# Binding the long helical face of a CopG family protein

How do you grip a surface whose greasy patches are strung out along a helix, with charged and polar groups in between? A binder has to cover leucines, isoleucines and aromatic rings without burying their polar neighbors unpartnered. That is the problem posed by this target, a CopG family ribbon-helix-helix protein from Clostridium.

Target sequence: MEIKVRDISKEAVIKIDGLAKKKGLSRNEYLKRHLENLSIMDKINDNEAKYTILIEKLTKILDYNTLALNKFLEENLFTLDELVQENSLKG

The starting design is an 88-residue minibinder with two helices: DALLDRLLDSSARSYRLSQRQRGQRRALQALLRAAEEAARVFDTEESRRVRRRIRGFIRHISGVERRSEALLARTGRVVDQYRAIRSQ

Predicted complex (target, then binder):
Amino acid sequence: MEIKVRDISKEAVIKIDGLAKKKGLSRNEYLKRHLENLSIMDKINDNEAKYTILIEKLTKILDYNTLALNKFLEENLFTLDELVQENSLKG
Amino acid sequence: DALLDRLLDSSARSYRLSQRQRGQRRALQALLRAAEEAARVFDTEESRRVRRRIRGFIRHISGVERRSEALLARTGRVVDQYRAIRSQ
Repeated sequence: MEIKVRDISKEAVIKIDGLAKKKGLSRNEYLKRHLENLSIMDKINDNEAKYTILIEKLTKILDYNTLALNKFLEENLFTLDELVQENSLKG
Repeated sequence: DALLDRLLDSSARSYRLSQRQRGQRRALQALLRAAEEAARVFDTEESRRVRRRIRGFIRHISGVERRSEALLARTGRVVDQYRAIRSQ
């Protein structure tokens, strides 16, 4: 696919050509690489933001589960301890 | 490189989340095993109710664990993708 960009400053074009030459690339190849990388970098940024949100949500679920489990263990551990003492090792 | 730092942080947090989930599941499985051993000697309705609740917790946390493992894999792949672009 071909695109056209107008009104790029002379100074910018000279700089871009220098950078391309340093890498052994044509102007077109250098620009193509950077333009395609822009779209990939945007996707990487979007994924980072999305995964941060998912991490926070799963962490909150785990924290709630930890609280619920600790409460359950406290309520039932006392009962379980009593049963174990009555039916197995006394002292 | 601020973006790399954020990506590495997300990956590290995903890893810690996955380890917490795995640890919690393993603890529940050990508790269930101990409750089942006690029930072989002396089983009550209360003991059966407790074991059912432990099994319910295990099912729930196993679902959350699968999501955490998938997230860990995804964050790792994004880090690899970013580093590959940087090496160009």

All structures and binding outcomes here are computed, and none comes from an assay. Each trial mutates the best binder so far, called the template, and is compared with it.

## The middle of the interface

Trial 1. What does S14V do in the binder's helix 1?

Prediction: Affinity decreases. S14 only grazes target I55, and with valine the model finds no reliable binding arrangement. The contacts don't explain this, though a beta-branched side chain can be awkward in a helix.

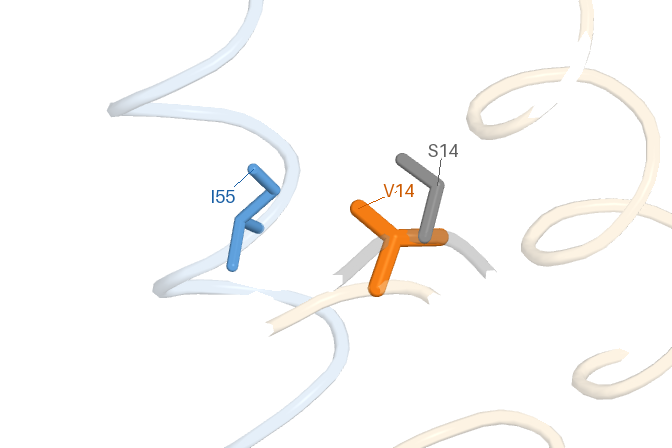
S14V beside target I55, with the old side chain gray, the new one orange and target residues blue. These views use one predicted model apiece and draw its polar contacts as dashes; the discussion ignores those that don't recur across predictions.

Trial 2. How does the binder respond to R20E in helix 1 plus F42Y in the connecting loop?

Prediction: Affinity is essentially unchanged, and the template stays. E20 still lies against target L62 but gives up arginine's salt bridge to target D63, which suggests that the bridge is dispensable. Neither ring at binder position 42 makes steady contact with the target.

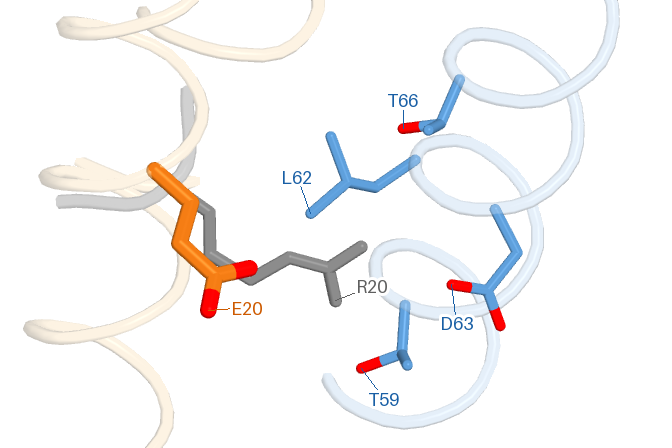
R20E with target T59, L62, D63 and T66.

Trial 3. What happens when Q21F, F57I and Q88D come together?

Prediction: Affinity drops sharply. In the template, Q21 touches target L62, F57 in helix 2 covers target A68, L69 and F72, and the terminal Q88 brushes target R33 and N37. The variant has no dependable pose. Isoleucine may be too small to replace F57's ring, but no mutation can be singled out.

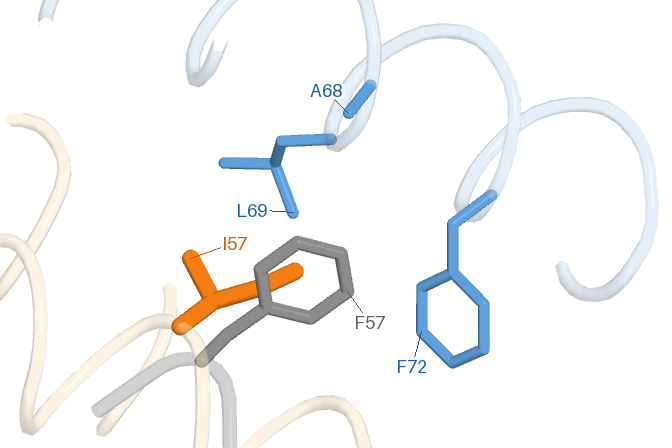
F57I near target A68, L69 and F72, with the variant laid onto the template's pose.

## The binder's ends and helix 1

Trial 4. What comes of pairing R20E with Q88W at the C-terminus?

Prediction: Affinity increases, and both mutations enter the template. E20 again keeps target L62 and loses the bridge to target D63. Where Q88 hardly reached the target, W88 nestles against its K23, L25, Y30, R33 and H34, with a backbone hydrogen bond to K23.

A broad indole suits aromatic neighbors and the long carbon stems of lysine and arginine. Since the earlier pair containing R20E was neutral, tryptophan is the likelier source of the gain, although it is not tested alone.

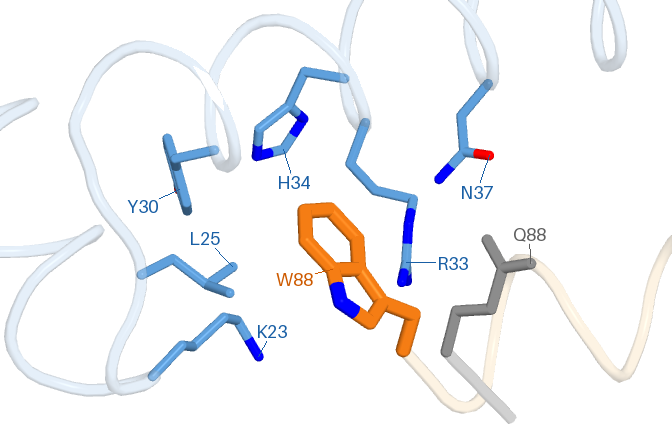
Q88W among target K23, L25, Y30, R33, H34 and N37.

Trial 5. Where do Q24Y, A34T and W88K take the design?

Prediction: A large decrease in affinity follows. The template's Q24 hydrogen-bonds to target T66, while its A34 has no regular partner. The variant cannot be placed with confidence. Lysine at 88 removes the ring and would bring positive charge near target K23 and R33, one plausible cause among the three changes.

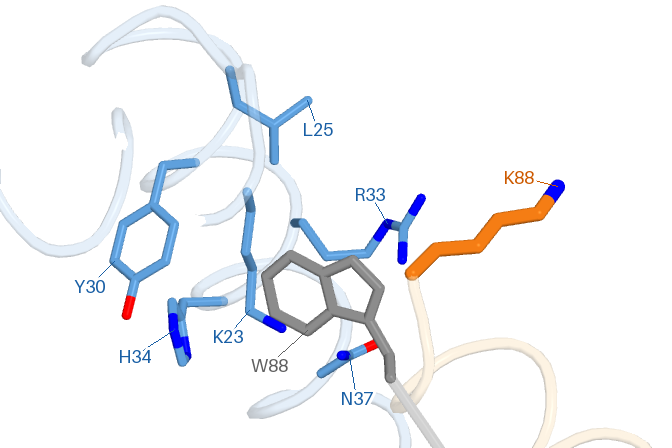
W88K near target K23, Y30, R33 and H34, with the variant laid onto the template's pose.

Trial 6. Does L3N, near the N-terminus, make a difference?

Prediction: Affinity falls steeply. L3 rests against target E48, and asparagine leaves the complex without a convincing pose. Even a charged target residue has a nonpolar stem to cover, and a shorter, polar side chain probably does that poorly. It may also weaken the start of the helix.

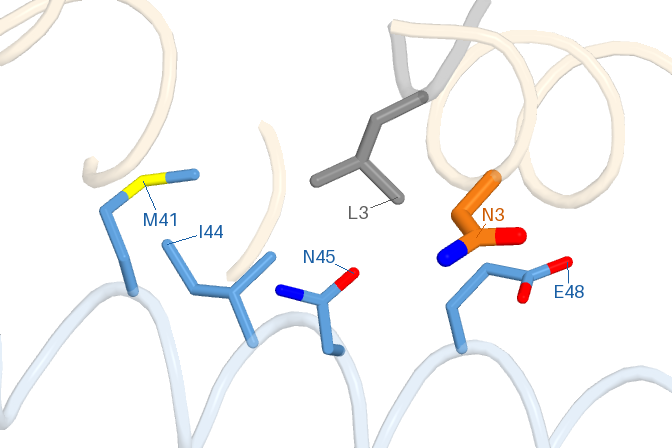
L3N near target M41, I44, N45 and E48, with the variant laid onto the template's pose.

Trial 7. What is the effect of L28M in helix 1 with Q81F in helix 2?

Prediction: The pair decreases affinity greatly. L28 sits against target L69 and Q81 against target I40, but the variant's placement is uncertain. Both replacements look reasonable for hydrophobic partners, so the contacts offer no clear explanation.

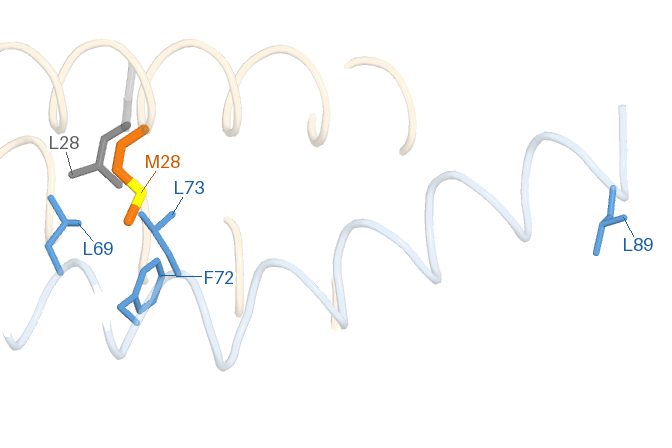
L28M with target L69, F72, L73 and L89.

## Along the face of helix 1

Trial 8. What does Q21F do by itself?

Prediction: Affinity increases, and F21 joins the template. Here Q21 makes only glancing contact with target L58 and L62, whereas phenylalanine engages L58, I61 and L62. A large nonpolar ring appears to fill this aliphatic patch better than an amide can.

Elsewhere, binder L17 gains target I55, Q24 gains target L69 and A38 gains target L83, while binder R67 leaves target L58. The result points toward F57I or Q88D as the trouble in trial 3, though that template was different.

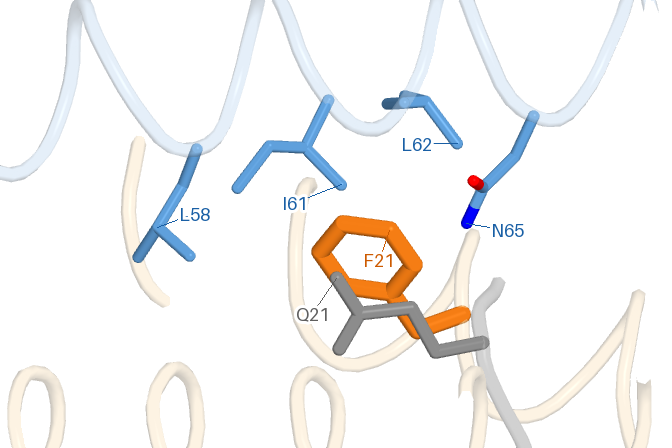
Q21F with target L58, I61, L62 and N65.

Trial 9. How do L7F, L31G and A38V fare as a set?

Prediction: Affinity is far lower. The original side chains meet target E48, L80 and L83, respectively, and no trustworthy pose survives their replacement. Glycine removes a packing group and loosens a helix, while the other two mutations add bulk. Any of them could contribute.

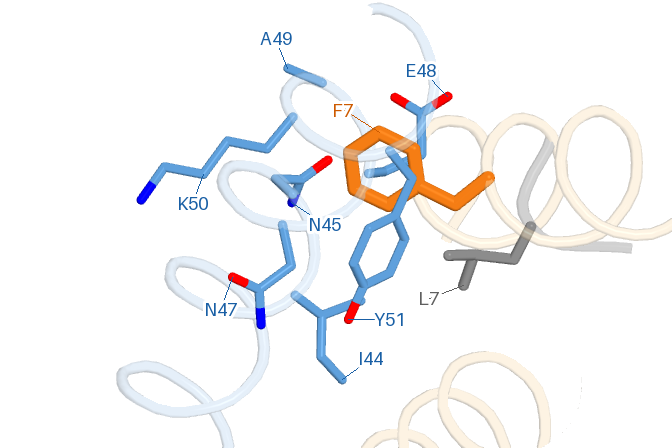
L7F near target I44, E48 and Y51, with the variant laid onto the template's pose.

Trial 10. What follows from R6M, A34G and W88E?

Prediction: Affinity decreases substantially. The binder adopts a different pose, in which M6 lacks arginine's packing and salt bridge with target E48, and E88 keeps none of tryptophan's contacts. G34, in place of an alanine with no steady partner, just skims target I40. Losing holds at both ends of the chain may be what lets the binder shift.

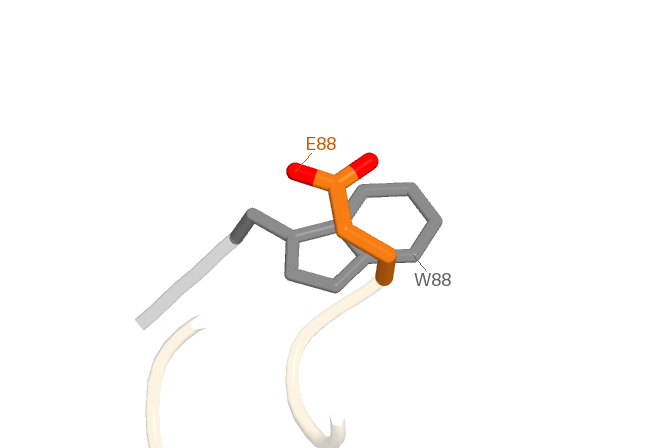
W88E with the old binder laid onto the new pose, and no target residue close enough to draw.

Trial 11. How does the combination of L7K, E20M and F42S turn out?

Prediction: There is a steep loss of affinity. In the template, L7 leans on target E48, E20 on target L62, and F42 faintly on target E86. Lysine might seem a natural partner for E48, yet the variant finds no reliable pose. Lost leucine packing is one possible reason, but the other mutations cloud the picture.

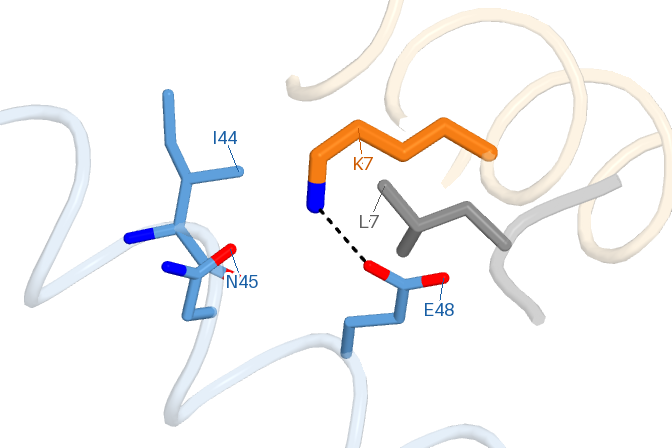
L7K with target I44, N45 and E48.

Trial 12. What changes with F21L?

Prediction: Affinity decreases. L21 retains target L62 but no longer reaches L58 or I61. Binder R67 returns to target L58, while L17 loses target I55 and T59, and Q24 loses target L69. With both glutamine and leucine trailing phenylalanine, this position seems to need the ring's reach as well as nonpolar character.

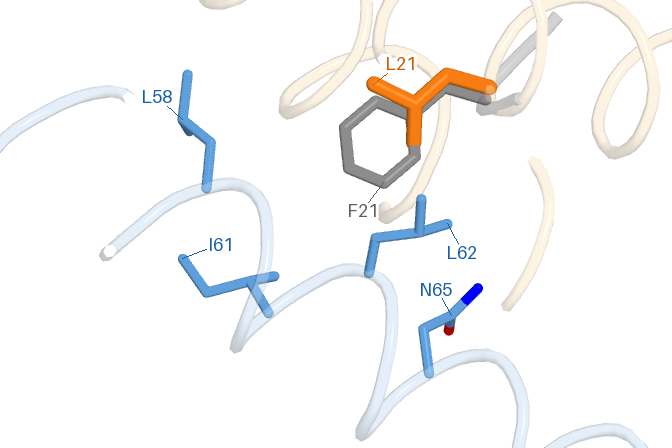
F21L with target L58, I61, L62 and N65.

## Helix 2 and the target's aromatic rings

Trial 13. What do R53Q, R74D and V78S do to the design?

Prediction: Affinity rises, and all three are carried forward. Q53 lies against target F72, as arginine did. D74 and S78 keep their predecessors' packing on target Y51, and each adds a hydrogen bond to it, a backbone one in D74's case.

Binder positions 78 and 82 let go of target I44, while binder L7 picks up both I44 and Y51. Small polar residues may suit a tyrosine that offers a hydroxyl as well as a ring, but the credit belongs to the set.

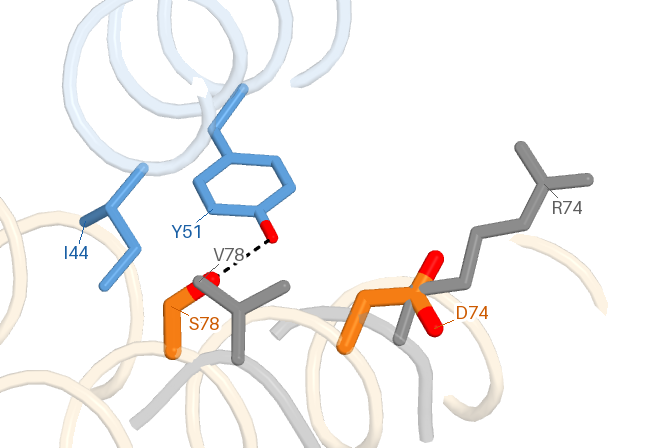
V78S and R74D with target I44 and Y51.

Trial 14. What happens with L7A and F57A?

Prediction: Affinity decreases dramatically. L7 now spans target I44, E48 and Y51, and F57 covers target A68, L69 and F72. The double alanine variant has no credible pose, presumably because methyl groups leave these surfaces uncovered. The share of each mutation is unknown.

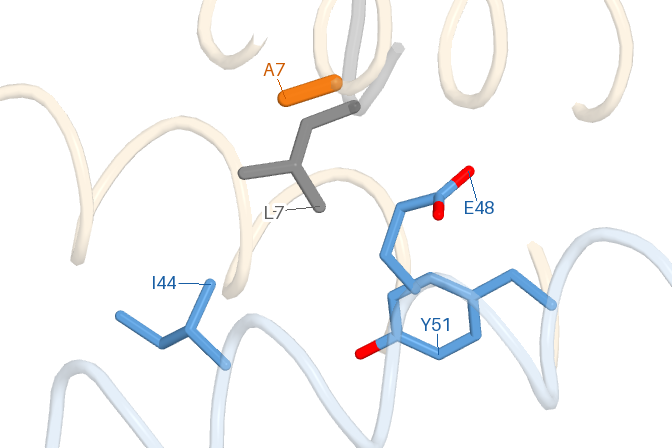
L7A near target I44, E48 and Y51, with the variant laid onto the template's pose.

Trial 15. What is the result of E46R, L71I and I85T?

Prediction: Affinity goes down. R46 keeps target T79, and I71 keeps target Y51, L54 and I55. The smaller, more polar T85 holds target N37 and M41 but loses I40.

Binder R49 also loses its hydrogen bond to target N76, and D74's backbone bond and S78's packing with target Y51 disappear. New hydrogen bonds from binder R6 and S10 to target N45 and E48, respectively, apparently do not compensate.

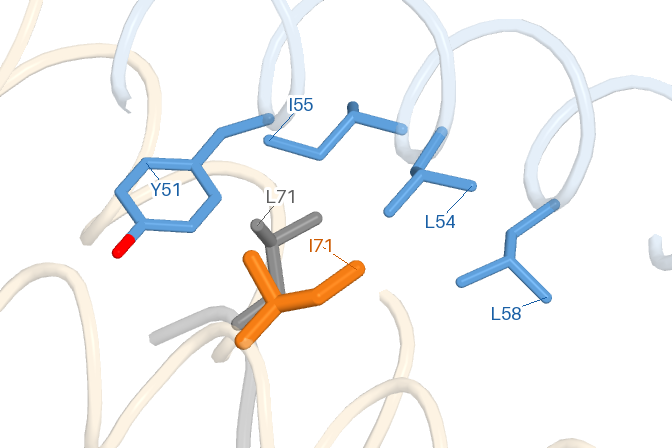
L71I with target Y51, L54, I55 and L58.

Trial 16. How do V50Y, D74Y and S78V compare with the template?

Prediction: These mutations decrease affinity. Y50 trades valine's packing on target N76 and T79 for contact with F72 and a hydrogen bond to N76. Y74 still touches and hydrogen-bonds to target Y51, while V78 regains target I44 but lacks serine's bond to Y51.

Across the interface, binder F21 loses target L58 and binder L31 loses target L80, although binder A27 gains target L83 and V84. The added bulk may reseat the binder unfavorably.

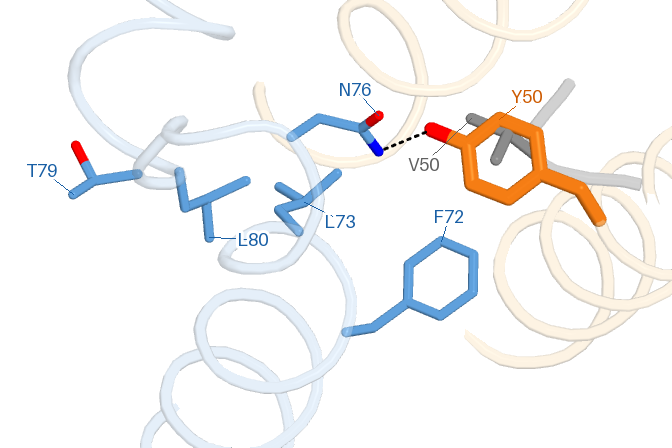
V50Y with target F72, L73, N76, T79 and L80.

## What this target wants

The best design comes from trial 13 and carries R20E, Q21F, R53Q, R74D, V78S and Q88W. Its interface is confidently modelled, and its predicted affinity is far above that of the start.

Final sequence: DALLDRLLDSSARSYRLSQEFRGQRRALQALLRAAEEAARVFDTEESRRVRRQIRGFIRHISGVERRSEALLADTGRSVDQYRAIRSW

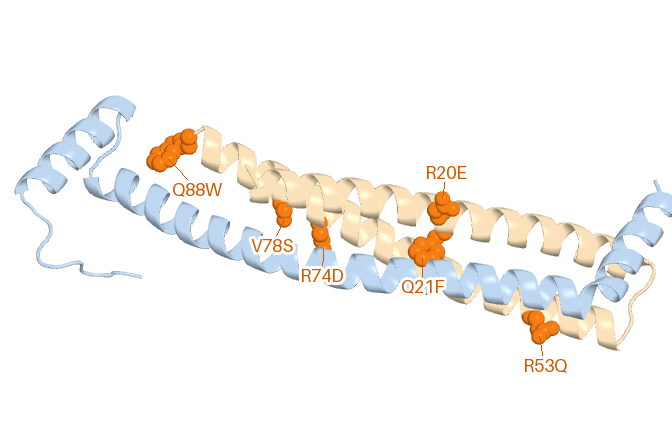
The final complex, with the target pale blue, the binder pale orange and side chains that differ from the start as orange spheres.

The predictions favor large rings at well-spaced sites: binder F21 on target L58, I61 and L62, binder F57 on target A68, L69 and F72, and binder W88 in the cluster around target Y30 and H34. They also favor keeping L3, L7 and R6 around target E48, and aliphatic packing from binder L71 and I85. Beside target Y51, the small polar pair D74 and S78 does well.

Single mutations give the clearest warnings: avoid asparagine at binder position 3, valine at 14, and leucine or glutamine at 21. Combined mutations argue more tentatively against shrinking F57, replacing L7, putting a charge at 88 or introducing glycine into helix 1. Overall, the predictions favor nonpolar side chains sized to each patch, with hydrogen-bonding partners where the target offers polar groups.